The nanobody covered a largely hydrophobic surface on an SDR family NAD(P)-dependent oxidoreductase from Oscillatoriophycideae. This patch took in a loop near the N-terminus, one face of a helix and the strands beside it.

Target sequence: MSKELFDLTGKVAIVTGAARGLGKAIAQGLANAGASVVIADIDYVEAEATARTIGNALALDVDVTVRAACLQLVNQTLTHYGKLDIMVCNAGVDIIKPAEELAENEWDAILMLT

Starting nanobody: QVQLQESGGGLVAAGGSLRLSCAASGNILIILIMGWYRQAPGKERELVASILVNGITNYADSVKGRFTISRDNAKNTVYLAMASLKPEDTAVYYCAAMAFDRSELDRDDVREMIYWGQGTQVTVSS

This is the structural model for those sequences.
Amino acid sequence: MSKELFDLTGKVAIVTGAARGLGKAIAQGLANAGASVVIADIDYVEAEATARTIGNALALDVDVTVRAACLQLVNQTLTHYGKLDIMVCNAGVDIIKPAEELAENEWDAILMLT
Amino acid sequence: QVQLQESGGGLVAAGGSLRLSCAASGNILIILIMGWYRQAPGKERELVASILVNGITNYADSVKGRFTISRDNAKNTVYLAMASLKPEDTAVYYCAAMAFDRSELDRDDVREMIYWGQGTQVTVSS
Repeated sequence: MSKELFDLTGKVAIVTGAARGLGKAIAQGLANAGASVVIADIDYVEAEATARTIGNALALDVDVTVRAACLQLVNQTLTHYGKLDIMVCNAGVDIIKPAEELAENEWDAILMLT
Repeated sequence: QVQLQESGGGLVAAGGSLRLSCAASGNILIILIMGWYRQAPGKERELVASILVNGITNYADSVKGRFTISRDNAKNTVYLAMASLKPEDTAVYYCAAMAFDRSELDRDDVREMIYWGQGTQVTVSS
């Protein structure tokens, strides 16, 4: 009964802080649903390893505390994939706090940036 | 564990309307995607509609314009408003969610999980 069940084919997502941990898991879940995913992280070496594991993914180096780097991340994504539909800001300092219903609201705000 | 509970199914005449609800409960970190599948007798299960936490929706062609998916993130609940129902919409409707369980937060290797409801019967009489 459980399968790869949601269809995000043709969608493009950026996940920040995606080299490992929760960000990697979110990126893998989106890719399992058919999305093309940018693995954005300050640790480019690990982001590239994660992108290879996921398959339909692109690793990009970003320091999310630098506005110009965030803009470049979006521009590079648009150049490579031609669109951007989903933005998951997992690397933000307050994204995971609090980790309950409020965390869900924070995710909503982050994901609405696209 | 996350549990999904559907409600709102039943018998309705062709051209009628129903609204399905699915509430998620349990040790939830985030529900990234919620949606509805259906399985008619003798057919494979098919995606009907899905909605991301940020409101991006996807619909099967067969229901587009007749069905509307919506989501209340504060209640962890997804809705399927079904209008202009046809006999071919008769099926068991299953709620599904891609979610992250809070008990996985401390793992290096946290993984998404797919959760299913028990299903609710929708029958459209001609």

Residues are numbered sequentially along each chain, not by an antibody scheme. All structures, and every gain, loss or retention of binding, were computed rather than measured. Each trial made substitutions in the incumbent, the best design up to that point, and was compared with it.

## Trial 1: L32M and L52S

In the starting design, Leu32 of CDR1 lay against Ile26 and Leu30 of the target helix, and Leu52 of CDR2 against target Leu8 and Ile86. With L32M and L52S together, the nanobody was expected to be a much weaker binder. It could not be placed reliably on the target. Methionine is more flexible than leucine and serine is small and polar, so either may have loosened the hydrophobic packing.

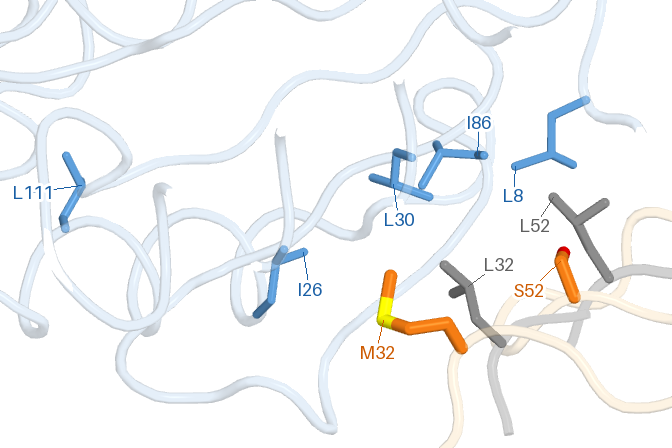
L32M and L52S near target Leu8, Ile26, Leu30 and Ile86, with old side chains in gray, new ones in orange and target residues in blue. The close-ups each come from a single predicted structure, whose polar contacts are dashed; the text goes by what most predictions agree on, which may be fewer bonds.

## Trial 2: L32T

L32T changed only the leucine facing target Ile26 and Leu30. A much weaker binder was expected, and no dependable pose emerged. Threonine is shorter and carries a hydroxyl, so it probably could not cover those two aliphatic side chains as leucine had.

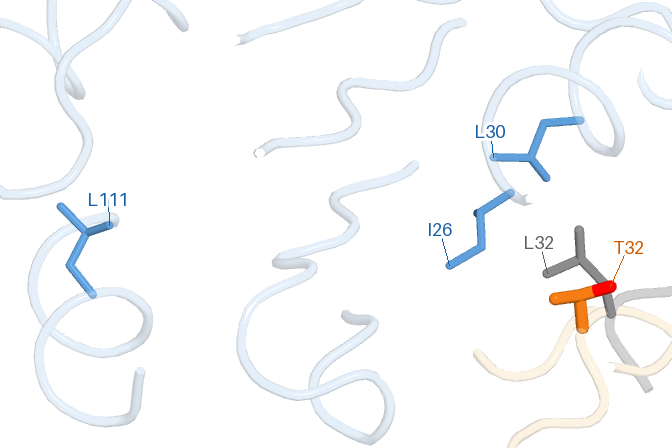
L32T beside target Ile26, Leu30 and Leu111.

## Trial 3: I33Y

The next CDR1 residue, Ile33, rested on Phe6 and Leu8 of the target's N-terminal loop. The I33Y variant was expected to bind more weakly. Its placement was uncertain, but a tyrosine ring may simply have been too bulky for the space.

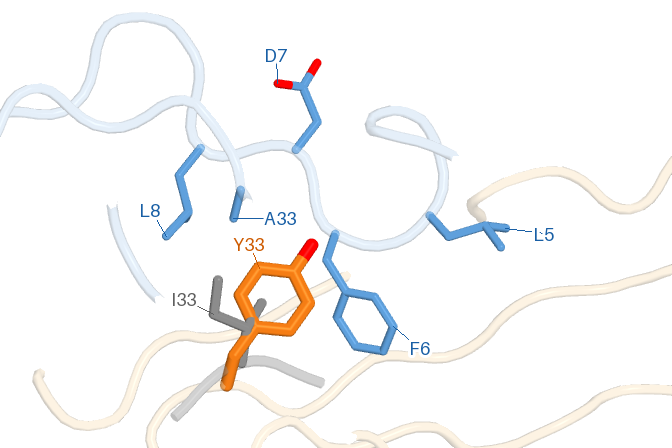
I33Y with target Leu5, Phe6, Asp7 and Leu8.

## Trial 4: V53H

Val53 in CDR2 only grazed target Leu111. V53H left the expected binding about the same, and the incumbent stayed. The histidine packed against target Ile96, a peripheral contact that apparently added little.

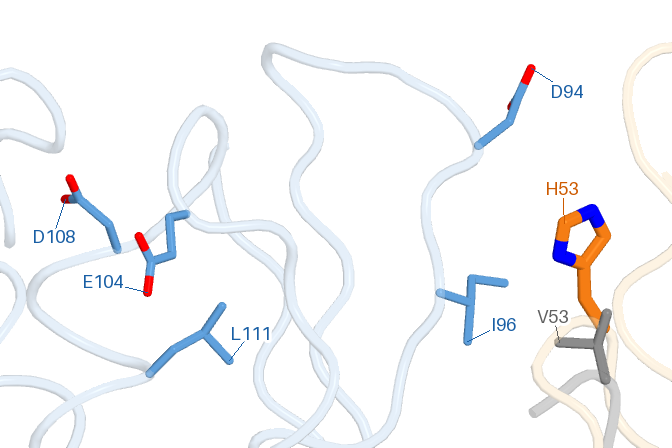
V53H near target Ile96, Asp108 and Leu111.

## Trial 5: V53I and A96D

V53I lengthened that same valine, while A96D replaced a CDR3 alanine that brushed target Phe6. The pair was expected to make a weaker binder, with no trustworthy pose. A carboxylate beside a phenyl ring seemed the likelier cause, although neither substitution was tested alone.

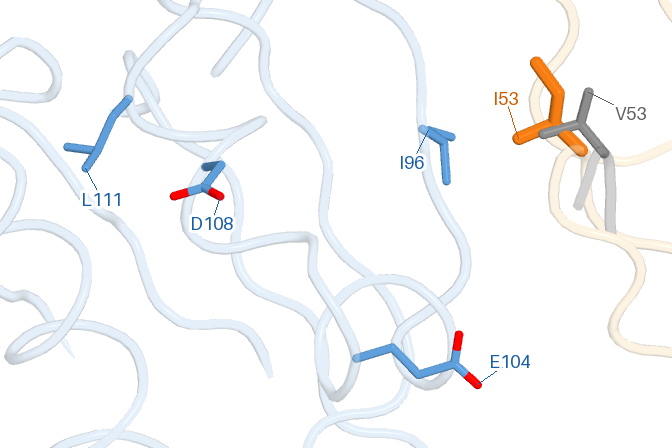
V53I near target Ile96, Asp108 and Leu111.

## Trial 6: L32K

L32K put lysine in place of the leucine on target Ile26 and Leu30. Expected binding fell steeply, and the complex could not be modelled with confidence. Burying a charge against this nonpolar helix face would probably be costly. Like the threonine result, this pointed to a need for a well-fitting hydrophobic side chain.

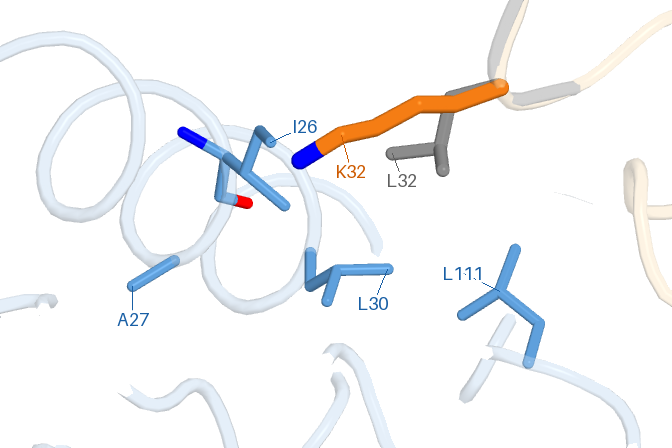
L32K, laid onto the earlier design's pose, with target Ile26, Ala27 and Leu30.

## Trial 7: F100T

Phe100 in CDR3 spread across Leu22, Ala25 and Ile26 of the target helix. F100T was expected to give a weaker binder. No reliable pose was found, but threonine presumably left much of that surface uncovered.

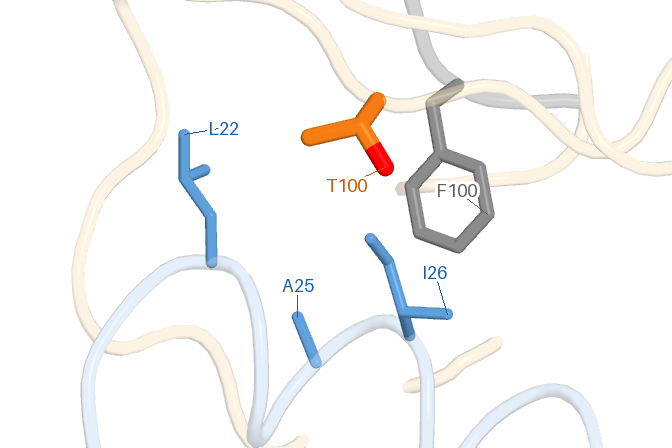
F100T against target Leu22, Ala25 and Ile26.

## Trial 8: F100W and L105H

F100W enlarged the ring on the target helix, and L105H changed a CDR3 residue with no consistent target contact. This design was expected to bind about as well as the incumbent and was not adopted. Trp100 kept target Ala25 and Ile26 but not Leu22, and His105 also found no steady partner. The pose shifted, and binder Glu112 lost its hydrogen bond to target Asn32. A broad aromatic face may have made up for these losses.

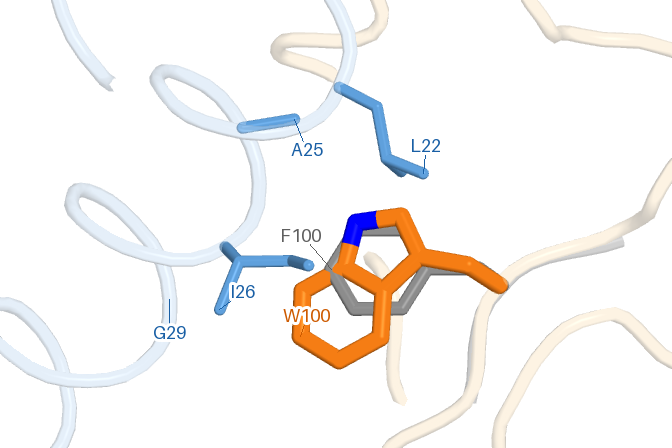
F100W with target Leu22, Ala25, Ile26 and Gly29.

## Trial 9: V53S

V53S put a small polar residue where valine had skimmed target Leu111. Expected binding was essentially unchanged, so the starting design remained the incumbent. Ser53 just reached target Ile96. With both histidine and serine tolerated, this position seemed to contribute little in this background.

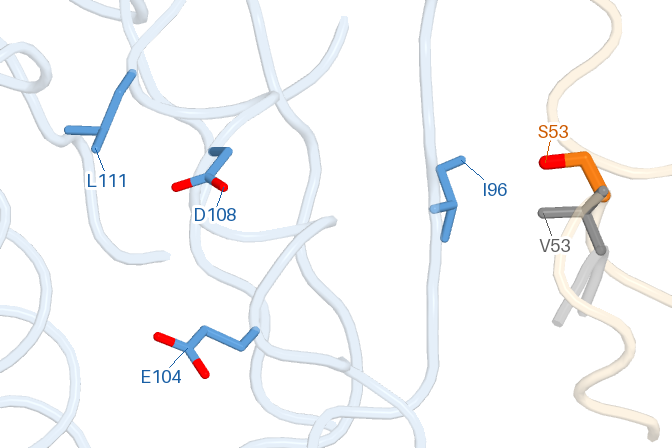
V53S near target Ile96, Asp108 and Leu111.

## Trial 10: E112Y

Glu112 in CDR3 lay over target Gly29 and hydrogen-bonded to target Asn32. With E112Y the nanobody was expected to be a stronger binder, and it became the incumbent. Tyrosine preserved both interactions, while the pose shifted and binder Val110 gained contact with target Gly21. Glycine leaves a flat spot on a helix, which a ring probably covered better than a carboxylate while still offering a hydrogen-bonding group.

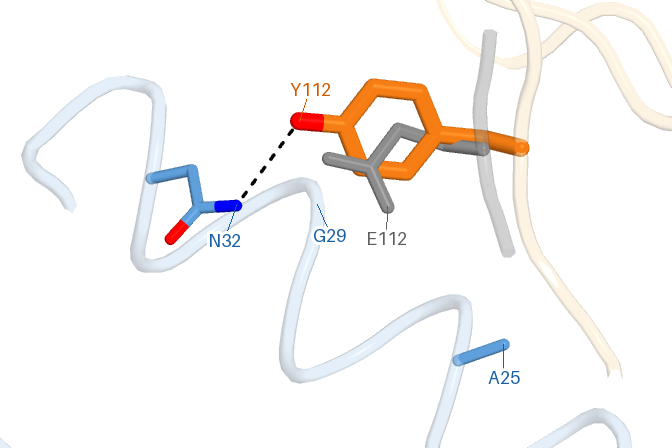
E112Y beside target Ala25, Gly29 and Asn32.

## Trial 11: N54G

Asn54 in CDR2 made only glancing contact with target Asp85 and Ile86. N54G was expected to strengthen binding and was carried forward alongside E112Y. Gly54 did no more than brush target Ile96, so the contacts did not explain the gain. Glycine may have allowed the loop a more comfortable turn.

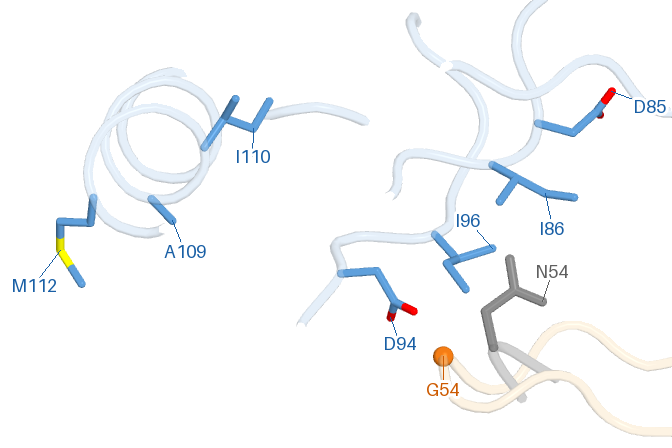
N54G with target Asp85, Ile86, Ile96 and Ile110.

## Trial 12: V110G

In the incumbent, CDR3 Val110 sat on target Gly21, Leu22 and Ala25. V110G was expected to produce a much weaker binder. The glycine retained only a faint contact with target Ala25, the pose moved, and binder Tyr112 lost a hydrogen bond to target Glu4. Removing the side chain probably cost both packing and loop rigidity.

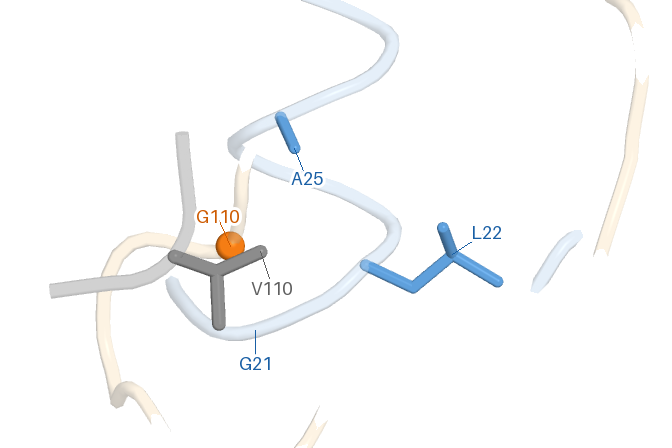
V110G facing target Gly21, Leu22 and Ala25.

## Trial 13: F100Y

F100Y added a hydroxyl to the ring covering target Leu22, Ala25 and Ile26. The expectation was a weaker binder. Tyr100 hydrogen-bonded to the backbone of target Ala25 and kept its packing on Ala25 and Ile26, but left Leu22. Binder Val110 lost target Gly21 and Leu22, while binder Tyr112 gained packing on target Asn32. The tryptophan variant had also left Leu22 without a penalty, so the cause may instead have been the hydroxyl's disturbance of the neighboring CDR3 packing.

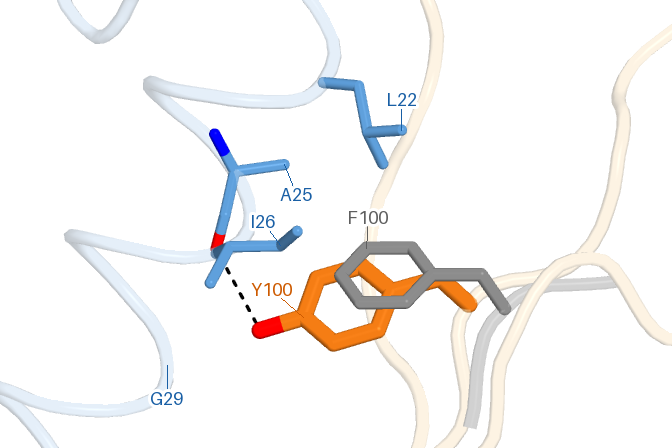
F100Y with target Leu22, Ala25, Ile26 and Gly29.

## Trial 14: L29F and I30L

Leu29 and Ile30 in CDR1 both touched target Leu22. Combining L29F and I30L was expected to yield a stronger binder, and both joined the incumbent. Phe29 bridged target Leu22 and Met112, and the binder's new Leu30 also reached Met112. Elsewhere, binder Leu47, Val53 and Ile56 gained contacts with target Asp7, Ile110 and Asp108, respectively, while binder Val110 lost target Leu22 and Ala25. Wider coverage of the strands probably outweighed that loss, though the credit could not be divided between the substitutions.

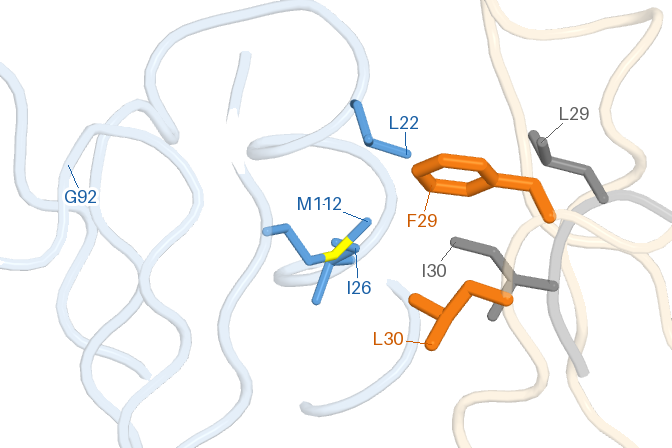
L29F and I30L near target Leu22, Ile26 and Met112.

## Trial 15: I33E and L105I

Binder Ile33 now rested on target Phe6, and CDR3 Leu105 lightly touched target Leu22. I33E with L105I was expected to be a far weaker binder, and its pose was unresolved. A charge against the target's phenyl ring was a more plausible cause than a conservative exchange at the periphery, but the two were not separated.

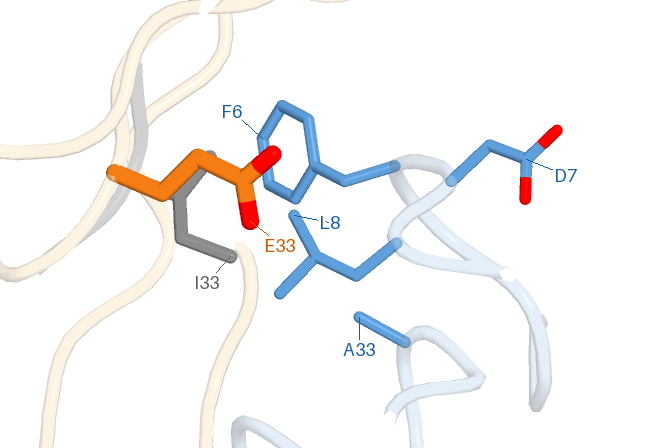
I33E, laid onto the earlier design's pose, with target Phe6, Asp7 and Leu8.

## Trial 16: L52E

Leu52 in CDR2 was by now nestled among target Leu8, Ile86 and Ile110. L52E sharply weakened the expected binding. Glutamate still touched target Leu8 and Ile86 but lost Ile110, and the contacts recently gained by binder Leu47, Val53 and Ile56 disappeared. Binder Leu32, Ile33 and Ile56 picked up target Gly29, Leu8 and Lys11, respectively, which evidently did not compensate. This hydrophobic cluster probably could not accommodate a carboxylate.

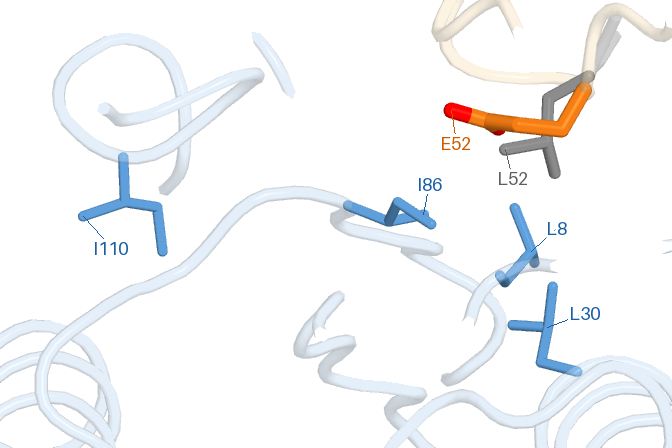
L52E among target Leu8, Leu30, Ile86 and Ile110.

## Trial 17: S50I

Ser50 in CDR2 lay against target Phe6. After S50I, a weaker binder was expected. Isoleucine touched target Asp7 and Leu8 as well as Phe6, and binder Val110 and Ile114 gained target Leu22 and Phe6, respectively. However, framework Leu47 lost target Phe6 and Asp7. The larger side chain may have wedged the target loop away from the framework.

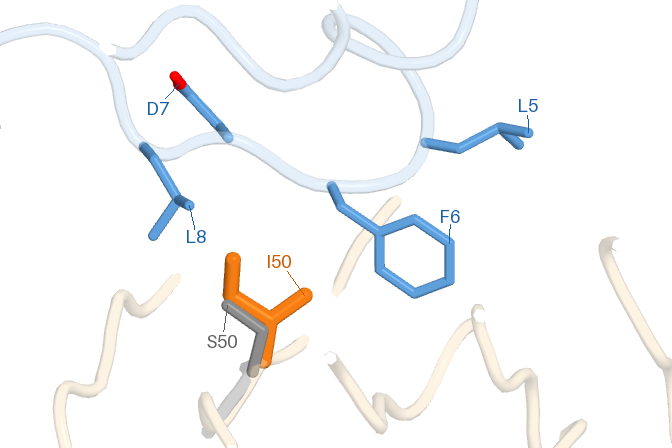
S50I with target Leu5, Phe6, Asp7 and Leu8.

## Trial 18: I33V

I33V trimmed one carbon from the CDR1 isoleucine on target Phe6. This variant was expected to bind more weakly than the incumbent. Valine still touched Phe6, but binder Leu47 lost target Asp7, and binder Asn58 lost its hydrogen bond to that residue's backbone. Since tyrosine had also fared worse, isoleucine's size seemed well matched to holding the target loop in place.

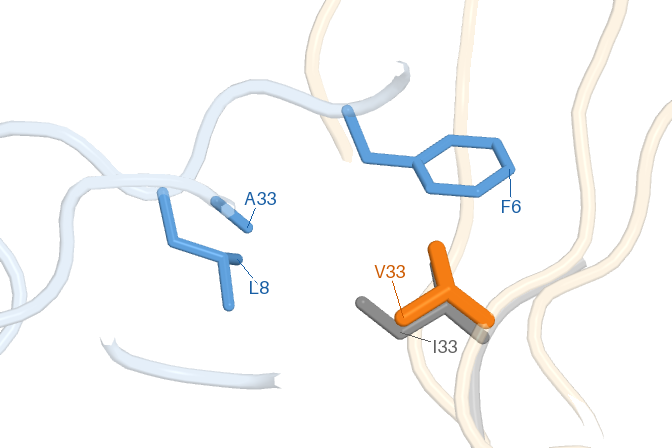
I33V beside target Phe6, Leu8 and Ala33.

## The best design and what the target wants

The best design carried L29F, I30L, N54G and E112Y. It was expected to be a much stronger binder than the starting nanobody, and its interface was modelled with confidence.

Final nanobody: QVQLQESGGGLVAAGGSLRLSCAASGNIFLILIMGWYRQAPGKERELVASILVGGITNYADSVKGRFTISRDNAKNTVYLAMASLKPEDTAVYYCAAMAFDRSELDRDDVRYMIYWGQGTQVTVSS

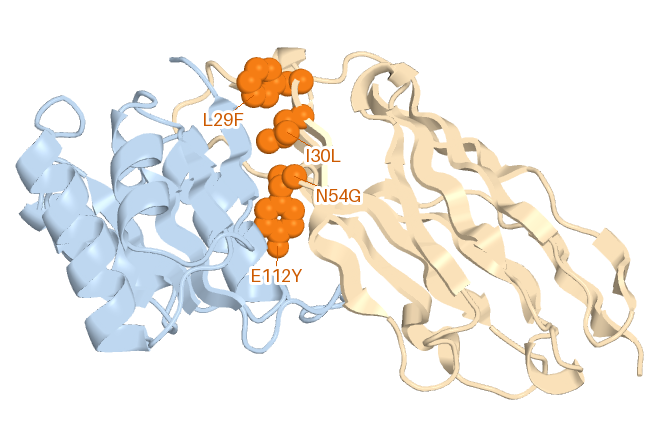
The whole final complex, with the target in pale blue, the binder in pale orange and side chains that differ from the start as orange spheres.

The predictions favored close hydrophobic coverage of the target helix. That meant binder Leu32 on target Ile26 and Leu30, binder Phe100 across target Leu22, Ala25 and Ile26, and binder Val110 at target Gly21. Binder Tyr112 suited the flat spot at target Gly29 while keeping the hydrogen bond to target Asn32.

Around target Phe6, they favored exact fit, with isoleucine at binder position 33 and a small residue such as serine at 50. Binder Tyr37, Leu47, Ala96 and Met98 also packed on that ring, while binder Ile114 and Trp116 covered target Leu5. Binder Tyr37 and Asn58 hydrogen-bonded to the loop's backbone.

Toward the strands, the models preferred binder Leu52 among target Leu8, Ile86 and Ile110, glycine at binder position 54, and the binder pair Phe29 and Leu30 reaching target Met112. Binder position 53 was tolerant, at least in the starting background.

The predictions argued against polar or charged residues at binder position 32, charge at 52 and probably at 33 and 96, and shrinking the side chains at 33, 100 or 110. They also disfavored Tyr100 and Ile50, whose new contacts came at the expense of neighboring packing.